User: An arginine on a target helix lies against a tyrosine of this minibinder and pairs with a nearby glutamate. The target is a bacterial HTH marR-type domain-containing protein.

Target sequence: MADNTTVDESLDVITDALLTASRLLMAISARSVGQVDETITIAQFRTLVILSNRGPVNLATLAGLLGVQPSATGRMVDRLVAAGLIDRLPHPTSRRELLAALTARGRDVVHQVTAHRRTEIAAIVAKMPPAERHGLVRALTAFTAAGGEPDVHLDADIDL

Starting binder: SKEIRKELLKQFEEKAPYHPDGQILLRNFKNVLEDYSDEEDEEDEEDILEFIQQLYQLLMSYFQ

Predicted structure:
């Protein structure tokens, strides 16, 4: 038993630490998107990432993944199509349904923003004491597993 | 609806200067308001306002 209360961290303390980390990661995402194209919103970038990870999806599926109403999602997709970042493609088995899919430029945006995010995160990790880095990997792996998040590409989806 | 959007923007503008990344987040919120400024369909107004309010709450959580 530790002589002090610093060994027994409450769930509230741990939760607050994660909320603080979440704010930092969201700020990094916003800065990274802005460095590539300051007209792209965080919500638009999240859409691009979903398409990068999932491939082409219809509007209803995209809206569900975003947690956004279909009409607002449709307007966002329209903006991204006009910006040349997304195309609408014919659904292979439904003539009336269209799929949202990244263009080559859309993939380039995801790549560039992800590279900027990785750079900022790596710079922060480099400032950490080495012992804390190893503990961080173990703790974050356990946290994401408990939350049901698939392993891989953590930097693509950390901002909520 | 436009009054609600103006009030949300005002609240965001009041908080943004006091946080290191507040101006970046404010710009993000302003861009969303711009993207949805041309409301064409009465039926979509509620859905769009709901999305704007959801995004507002998400970004505002940074200040809490």
């Amino acid at each position: 038993m530790a002589d002090n209360t610093t060994v027994d961290e409450s769930l509230d303390v741990i939760t607050d630490a994660l909320l603080t980390a979440s704010r930092l990661l969201m700020a990094i995402s916003a800065r990274s998107v802005g460095q590539v194209d300051e007209t792209i919103t965080i919500a638009q970038f999240r859409t691009l990432v979903i398409l990068s990870n999932r491939g082409p999806v219809n509007l209803a599926t995209l809206a569900g993944l975003l947690g956004v109403q279909p009409s607002a999602t449709g307007r966002m997709v329209d903006r991204l199509v006009a910006a040349g970042l997304i195309d609408r493609l014919p659904h292979p088995t439904s003539r009336r349904e269209l799929l949202a899919a990244l263009t080559a430029r859309g993939r380039d945006v995801v790549h560039q923003v992800t590279a900027h995010r990785r750079t900022e995160i790596a710079a922060i990790v480099a400032k950490m004491p080495p012992a804390e880095r190893h503990g961080l990997v173990r703790a974050l792996t356990a946290f994401t597993a408990a939350g049901g998040e698939p392993d891989v590409h953590l930097d693509a989806d950390i901002d909520l | 609806s436009k009054e609600i959007r103006k009030e949300l923007l005002k609240q965001f503008e009041e908080k943004a200067p006091y946080h290191p990344d507040g101006q970046i987040l404010l710009r993000n919120f302003k861009n969303v308001l711009e993207d949805y400024s041309d409301e064409e369909d009465e039926e979509d107004e509620e859905d769009i306002l709901e999305f704007i309010q959801q995004l507002y709450q998400l970004l505002m959580s940074y200040f809490q």

How should I read the comparisons?

Reply: That arginine is the target's R75, and its partners are binder Y36 and E39. All structures and binding effects here are computed from modelled interfaces, not measured. Each candidate is compared with the parent sequence, the best design so far, and every change is in the binder.

User: How does Y36D with F51Y rank against the parent sequence?

Reply: Far below it in predicted binding, with no reliable pose. In the parent, Y36 hydrogen-bonds to the target's A72 backbone and lies against A72 and R75, while F51 touches target V68, A72 and M76. Losing one ring or adding a hydroxyl to the other could be responsible.

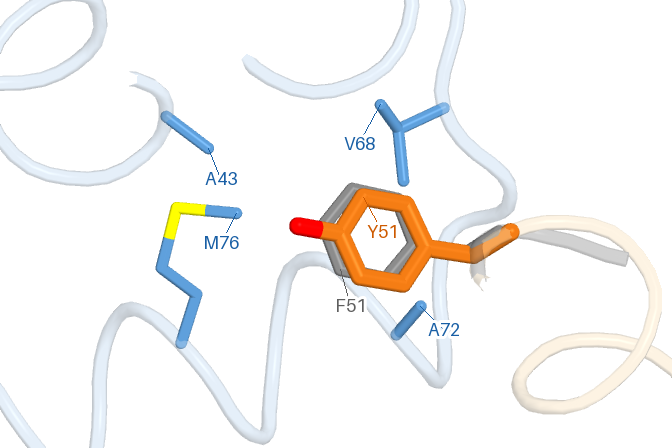
F51Y overlaid on the parent's pose near V68, A72 and M76, with the old side chain gray, the new orange and the target blue. Here and below, any dashes link polar atoms that lie close in one sampled model; only those that persist from model to model count as bonds in the text.

User: Does N28S with E50H weaken or strengthen binding?

Reply: It weakens predicted binding sharply, and the binder finds no convincing placement. N28 hydrogen-bonds to the target's I42 backbone and E50 to target Q69, so two polar links change at once.

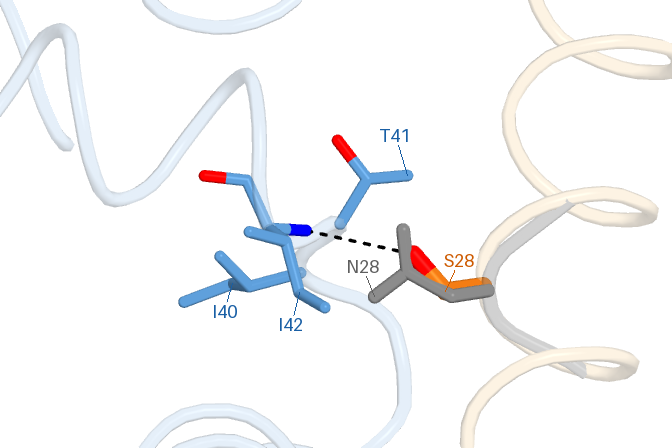
N28S beside target I40, T41 and I42.

User: Will I24Y with Q54N let the binder engage more strongly?

Reply: No, about as strongly, by prediction. Tyrosine keeps isoleucine's contact with target R31 but loses A30, and position 54 gives up only a faint touch on target G67. The parent stays.

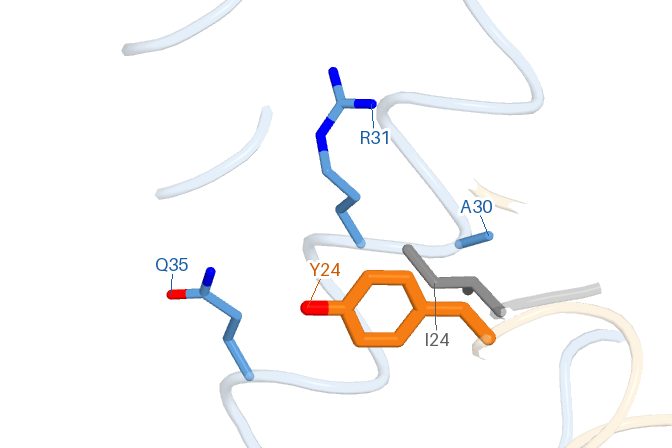
I24Y near target A30, R31 and Q35.

User: What's the verdict on Y36L with D44A?

Reply: Unfavorable: much weaker predicted binding, and no trustworthy pose. Leucine cannot make tyrosine's side-chain hydrogen bond, and alanine trims the residue resting on target S71. Either may matter.

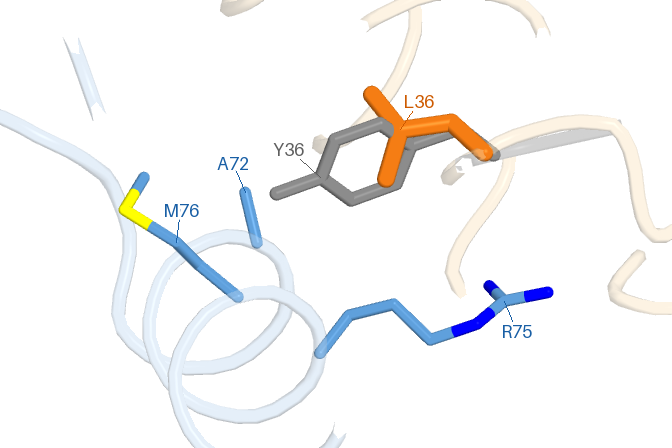
Y36L overlaid on the parent's pose near target A72, R75 and M76.

User: Is L25M a downgrade?

Reply: No, a large predicted upgrade, and it becomes the parent sequence. Leucine only grazes target A30 and I42, whereas methionine settles against M26, A27 and A30. Its longer, flexible chain probably fits this nonpolar patch better. Binder L55 also gains target A43, while Y62 leaves target R23 and M26.

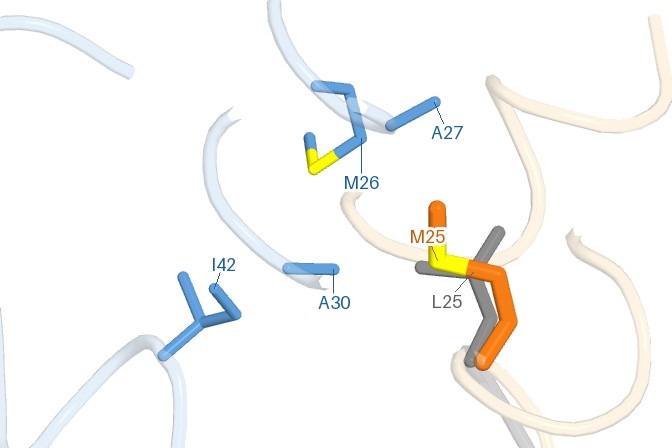
L25M among target M26, A27, A30 and I42.

User: How would binding shift with V32L and I48Y?

Reply: It would likely weaken greatly, as the model cannot place this candidate with confidence. V32 sits against target T41 and I48 skims A72. Both replacements are larger, so crowding is plausible.

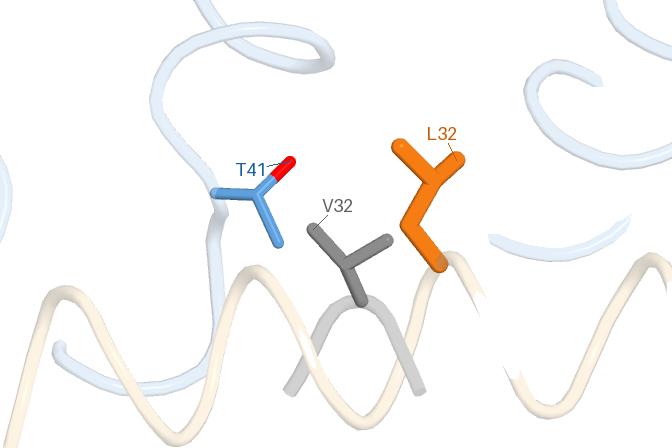
V32L beside target T41.

User: Where does I24V with L55Q rank?

Reply: Far above the parent in predicted binding, so both changes carry forward. Valine keeps target A30 and R31, glutamine loosens the contact with A43, and binder N31 picks up target T39. These small shifts don't explain so large a gain.

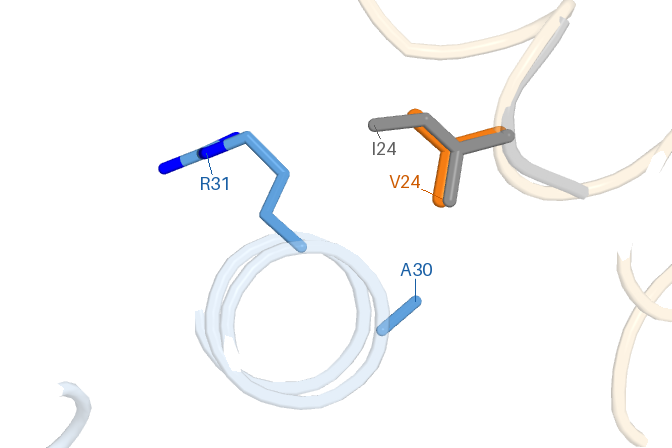
I24V against target A30 and R31.

User: Does Q11D with L58F weaken or strengthen binding?

Reply: Neither; predicted binding is steady, and the parent stays. Position 11 has no lasting target contact either way. Phenylalanine keeps leucine's contact with target M26 and adds I42, without evident benefit here.

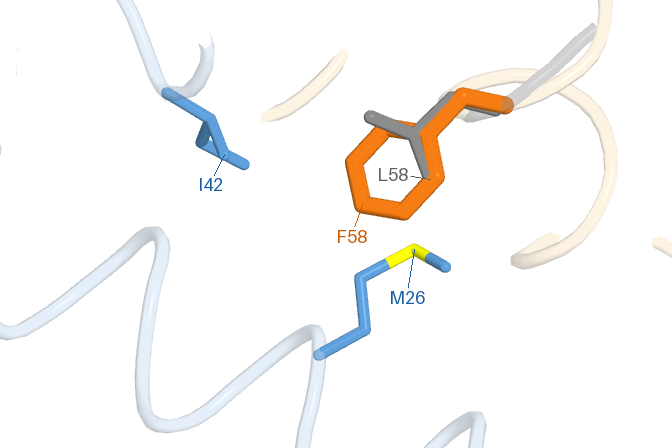
L58F beside target M26 and I42.

User: Will M25E with F51L tighten the binder's hold?

Reply: No, the predicted hold is far weaker and the pose uncertain. Glutamate brings charge to methionine's nonpolar patch, and leucine shrinks the side chain spanning target A43, V68, A72 and M76. Either could spoil the fit.

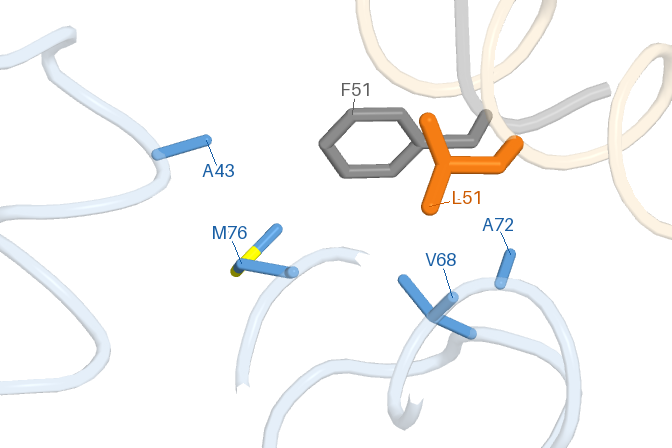
F51L among target A43, V68, A72 and M76.

User: What's the verdict on N31Y with L59V?

Reply: Unfavorable: weaker predicted binding. Tyrosine still touches target T39 but loses asparagine's hydrogen bond to the E38 backbone. Position 59 brushes target M26 and I42 either way, so the lost bond is the likelier cause.

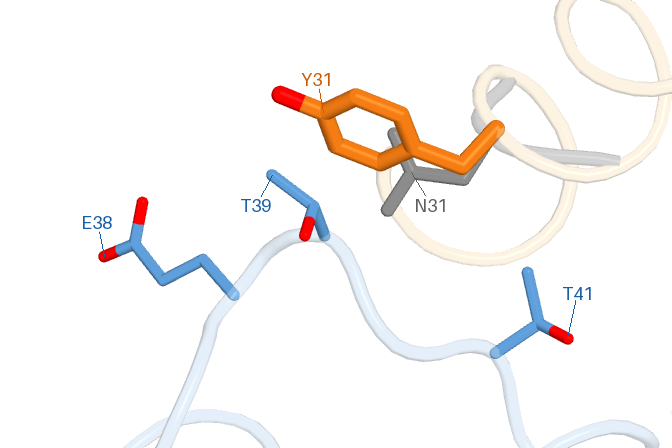
N31Y near target E38, T39 and T41.

User: Would V24Y with L58Q be a downgrade?

Reply: No, a lateral move in the predictions, so it isn't kept. Tyrosine covers target A30 and R31 as valine does, while glutamine draws back from M26. Binder E50 gains a hydrogen bond to target Q69, and D21 loses its packing against R31.

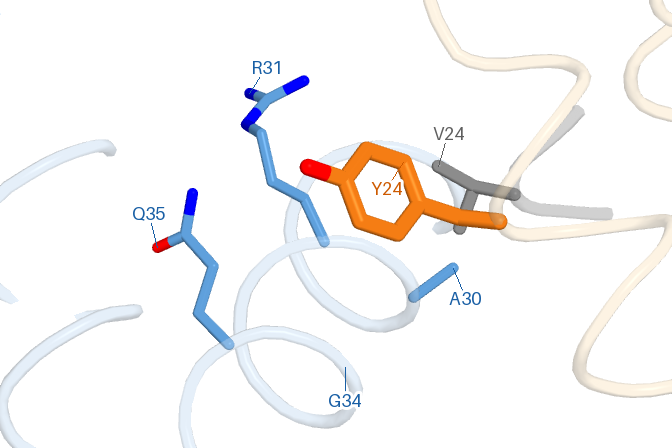
V24Y near target A30, R31, G34 and Q35.

User: How would binding shift with Y36E?

Reply: It would be expected to weaken greatly, with no dependable pose. This single change isolates Y36. Although glutamate could pair with target R75, charge apparently cannot replace a ring that covers A72 and R75 and bonds to the backbone.

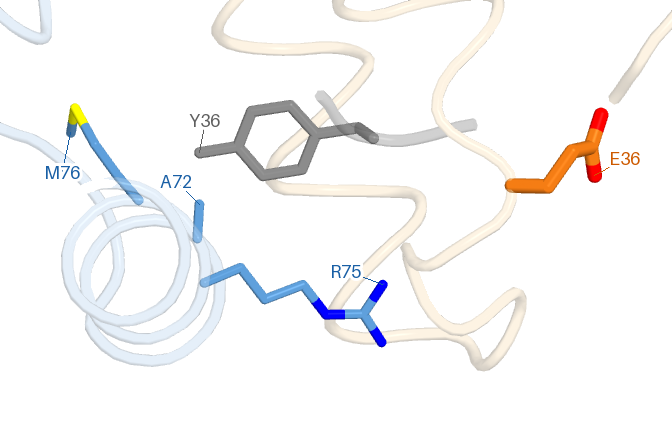
Y36E overlaid on the parent's pose near target A72, R75 and M76.

User: How does N28L with Y62I rank?

Reply: Level with the parent in predicted binding, and it is set aside. Leucine loses the hydrogen bond to target I42 but nestles against A30, T41 and I42, while position 62 keeps A27. Binder N31 and E50 gain hydrogen bonds as V24, M25 and R27 lose some packing, so the effects may cancel.

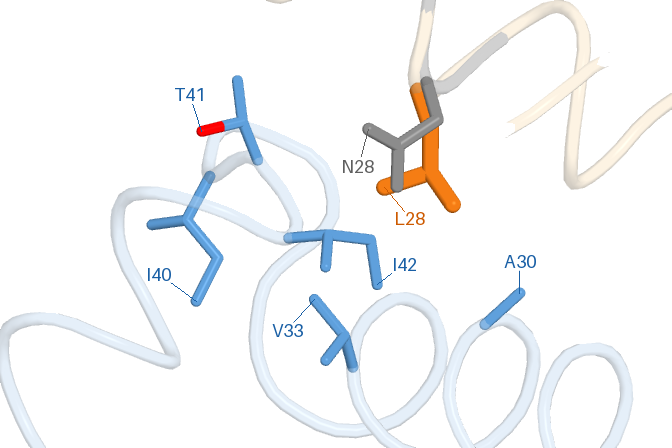
N28L near target A30, T41 and I42.

User: Does D38N weaken or strengthen binding?

Reply: Neither, by prediction, and the parent stands. This loop aspartate only brushes target R75 and asparagine makes no persistent contact, so the charge seems dispensable.

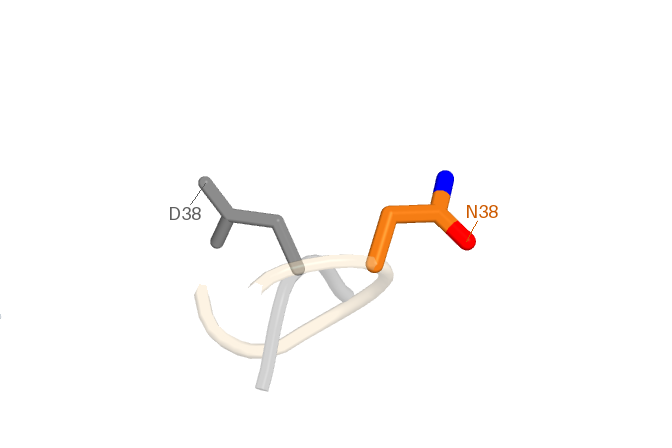
D38N, with no target residue close enough to draw.

User: Will N28D with L58F make the binder engage more strongly?

Reply: Yes, more strongly in the model, and this becomes the parent sequence. Aspartate keeps the hydrogen bond to the target's I42 backbone and now packs against I42 as well as T41; a carboxylate is a good acceptor for a backbone NH. Phenylalanine adds I42, and binder R27 forms a salt bridge with target E38. The earlier L58F candidate was level, which points toward D28 without isolating it.

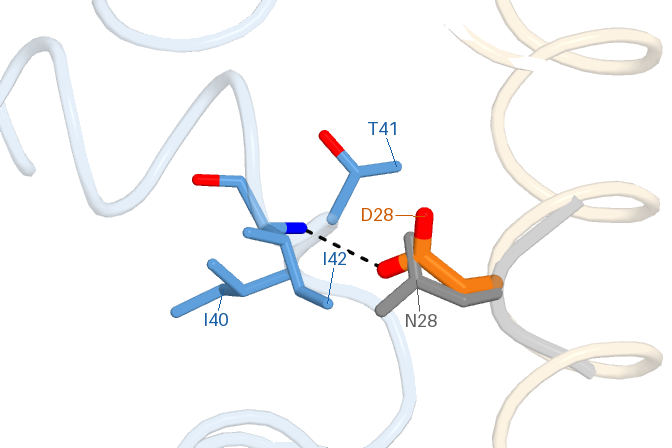
N28D beside target I40, T41 and I42.

User: What's the verdict on Q57N with F58L?

Reply: Indifferent: no real change in predicted binding, so F58 stays. Position 57 remains clear of the target, and leucine keeps target M26 while trading I42 for L160.

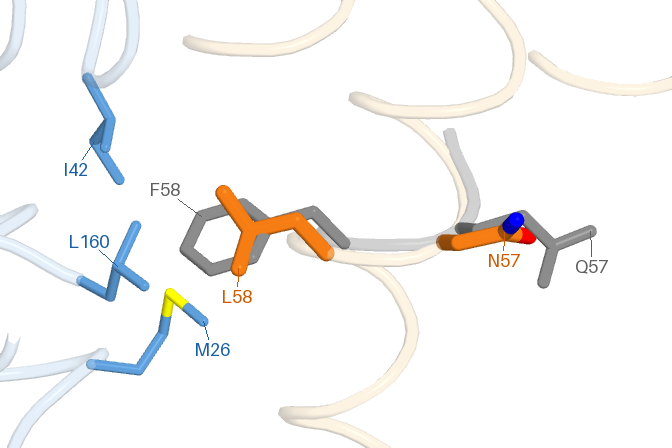
F58L and Q57N with target M26, I42 and L160.

User: Is E39D with F58L a downgrade?

Reply: No, a predicted sideways step, leaving the parent in place. Leucine again gives up target I42. D39 grazes target R75, which E39 no longer holds in this parent, and binder D38 gains a salt bridge to it. The loop's acids seem able to share that role.

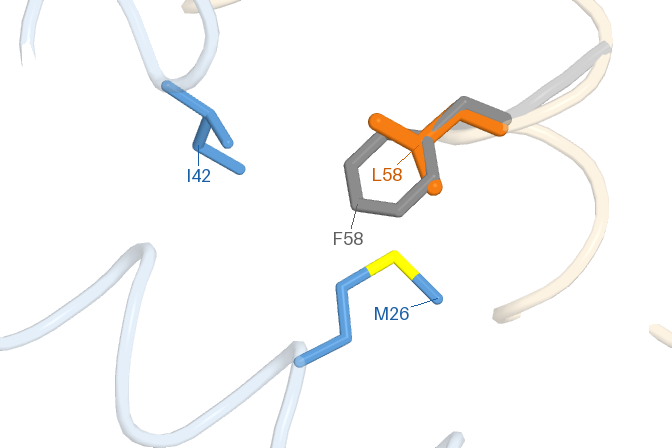
F58L near target M26 and I42.

User: How would binding shift with D35S?

Reply: It would probably not shift in the predictions, and D35 stays. Aspartate hydrogen-bonds to target Q44 and forms a salt bridge with R79, while serine hardly reaches either. The contacts don't explain why that costs so little.

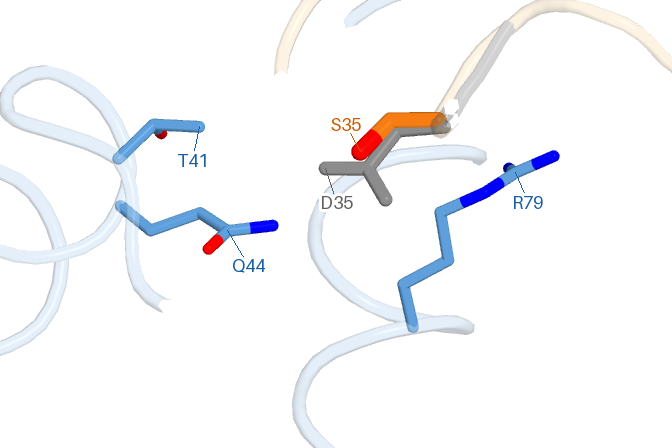
D35S near target T41, Q44 and R79.

User: Where does D21E with Y36L rank?

Reply: Below the parent in predicted binding. Glutamate preserves aspartate's packing and its salt bridge with target R31. Leucine still touches R75 but loses A72 and the backbone hydrogen bond, the likelier cause. Binder I48 gains target A72, and V24 loses R31.

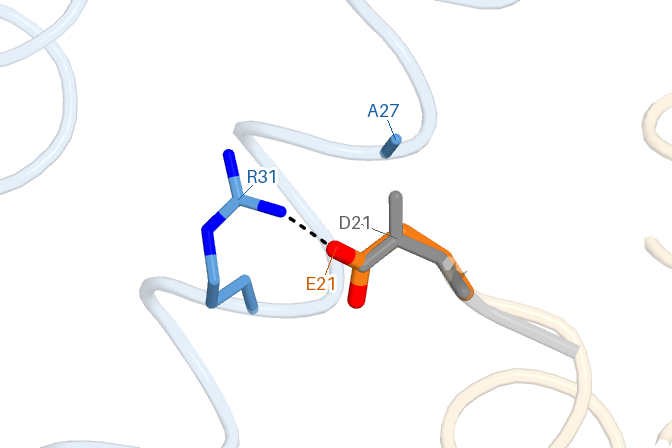
D21E beside target A27 and R31.

User: Which design is best overall?

Reply: The one carrying I24V, L25M, N28D, L55Q and L58F. Its predicted binding is far better than the start's, and its modelled interface is confident.

Final binder: SKEIRKELLKQFEEKAPYHPDGQVMLRDFKNVLEDYSDEEDEEDEEDILEFIQQQYQFLMSYFQ

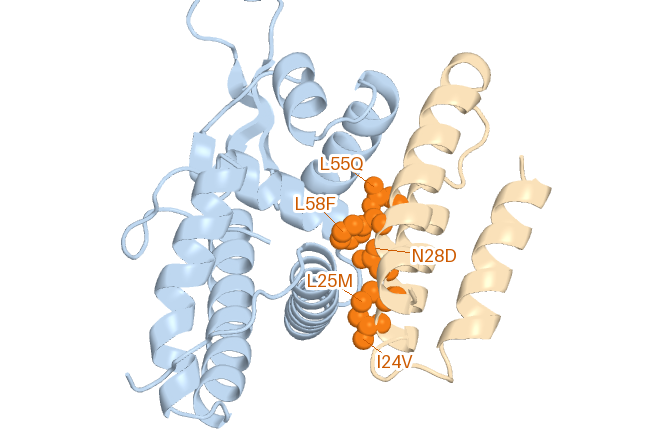
The final complex, with the target pale blue, the binder pale orange and side chains that differ from the start as orange spheres.

User: What does this target want from a binder?

Reply: The predictions most clearly favor tyrosine at binder position 36, against target A72 and R75, and methionine at 25, across target M26, A27 and A30. Each is supported by a single change.

With less certainty, because those changes came in pairs, they favor phenylalanine at 51 in the target's nonpolar A43, V68, A72 and M76 patch, and valine at 32 against T41. They also favor aspartate at 28 and asparagine at 31, bonding to the target's I42 and E38 backbone, although leucine at 28 is tolerated. V24 and Q55 are favored as a pair. Binder acids face target R31, R75 and R79, but D35 and D38 each appear replaceable, and positions 24 and 58 accept varied side chains.

The predictions argue against replacing Y36 with an acid or leucine and, more tentatively, against charge at 25, altering F51, serine at 28, or extra bulk at 31, 32 and 48.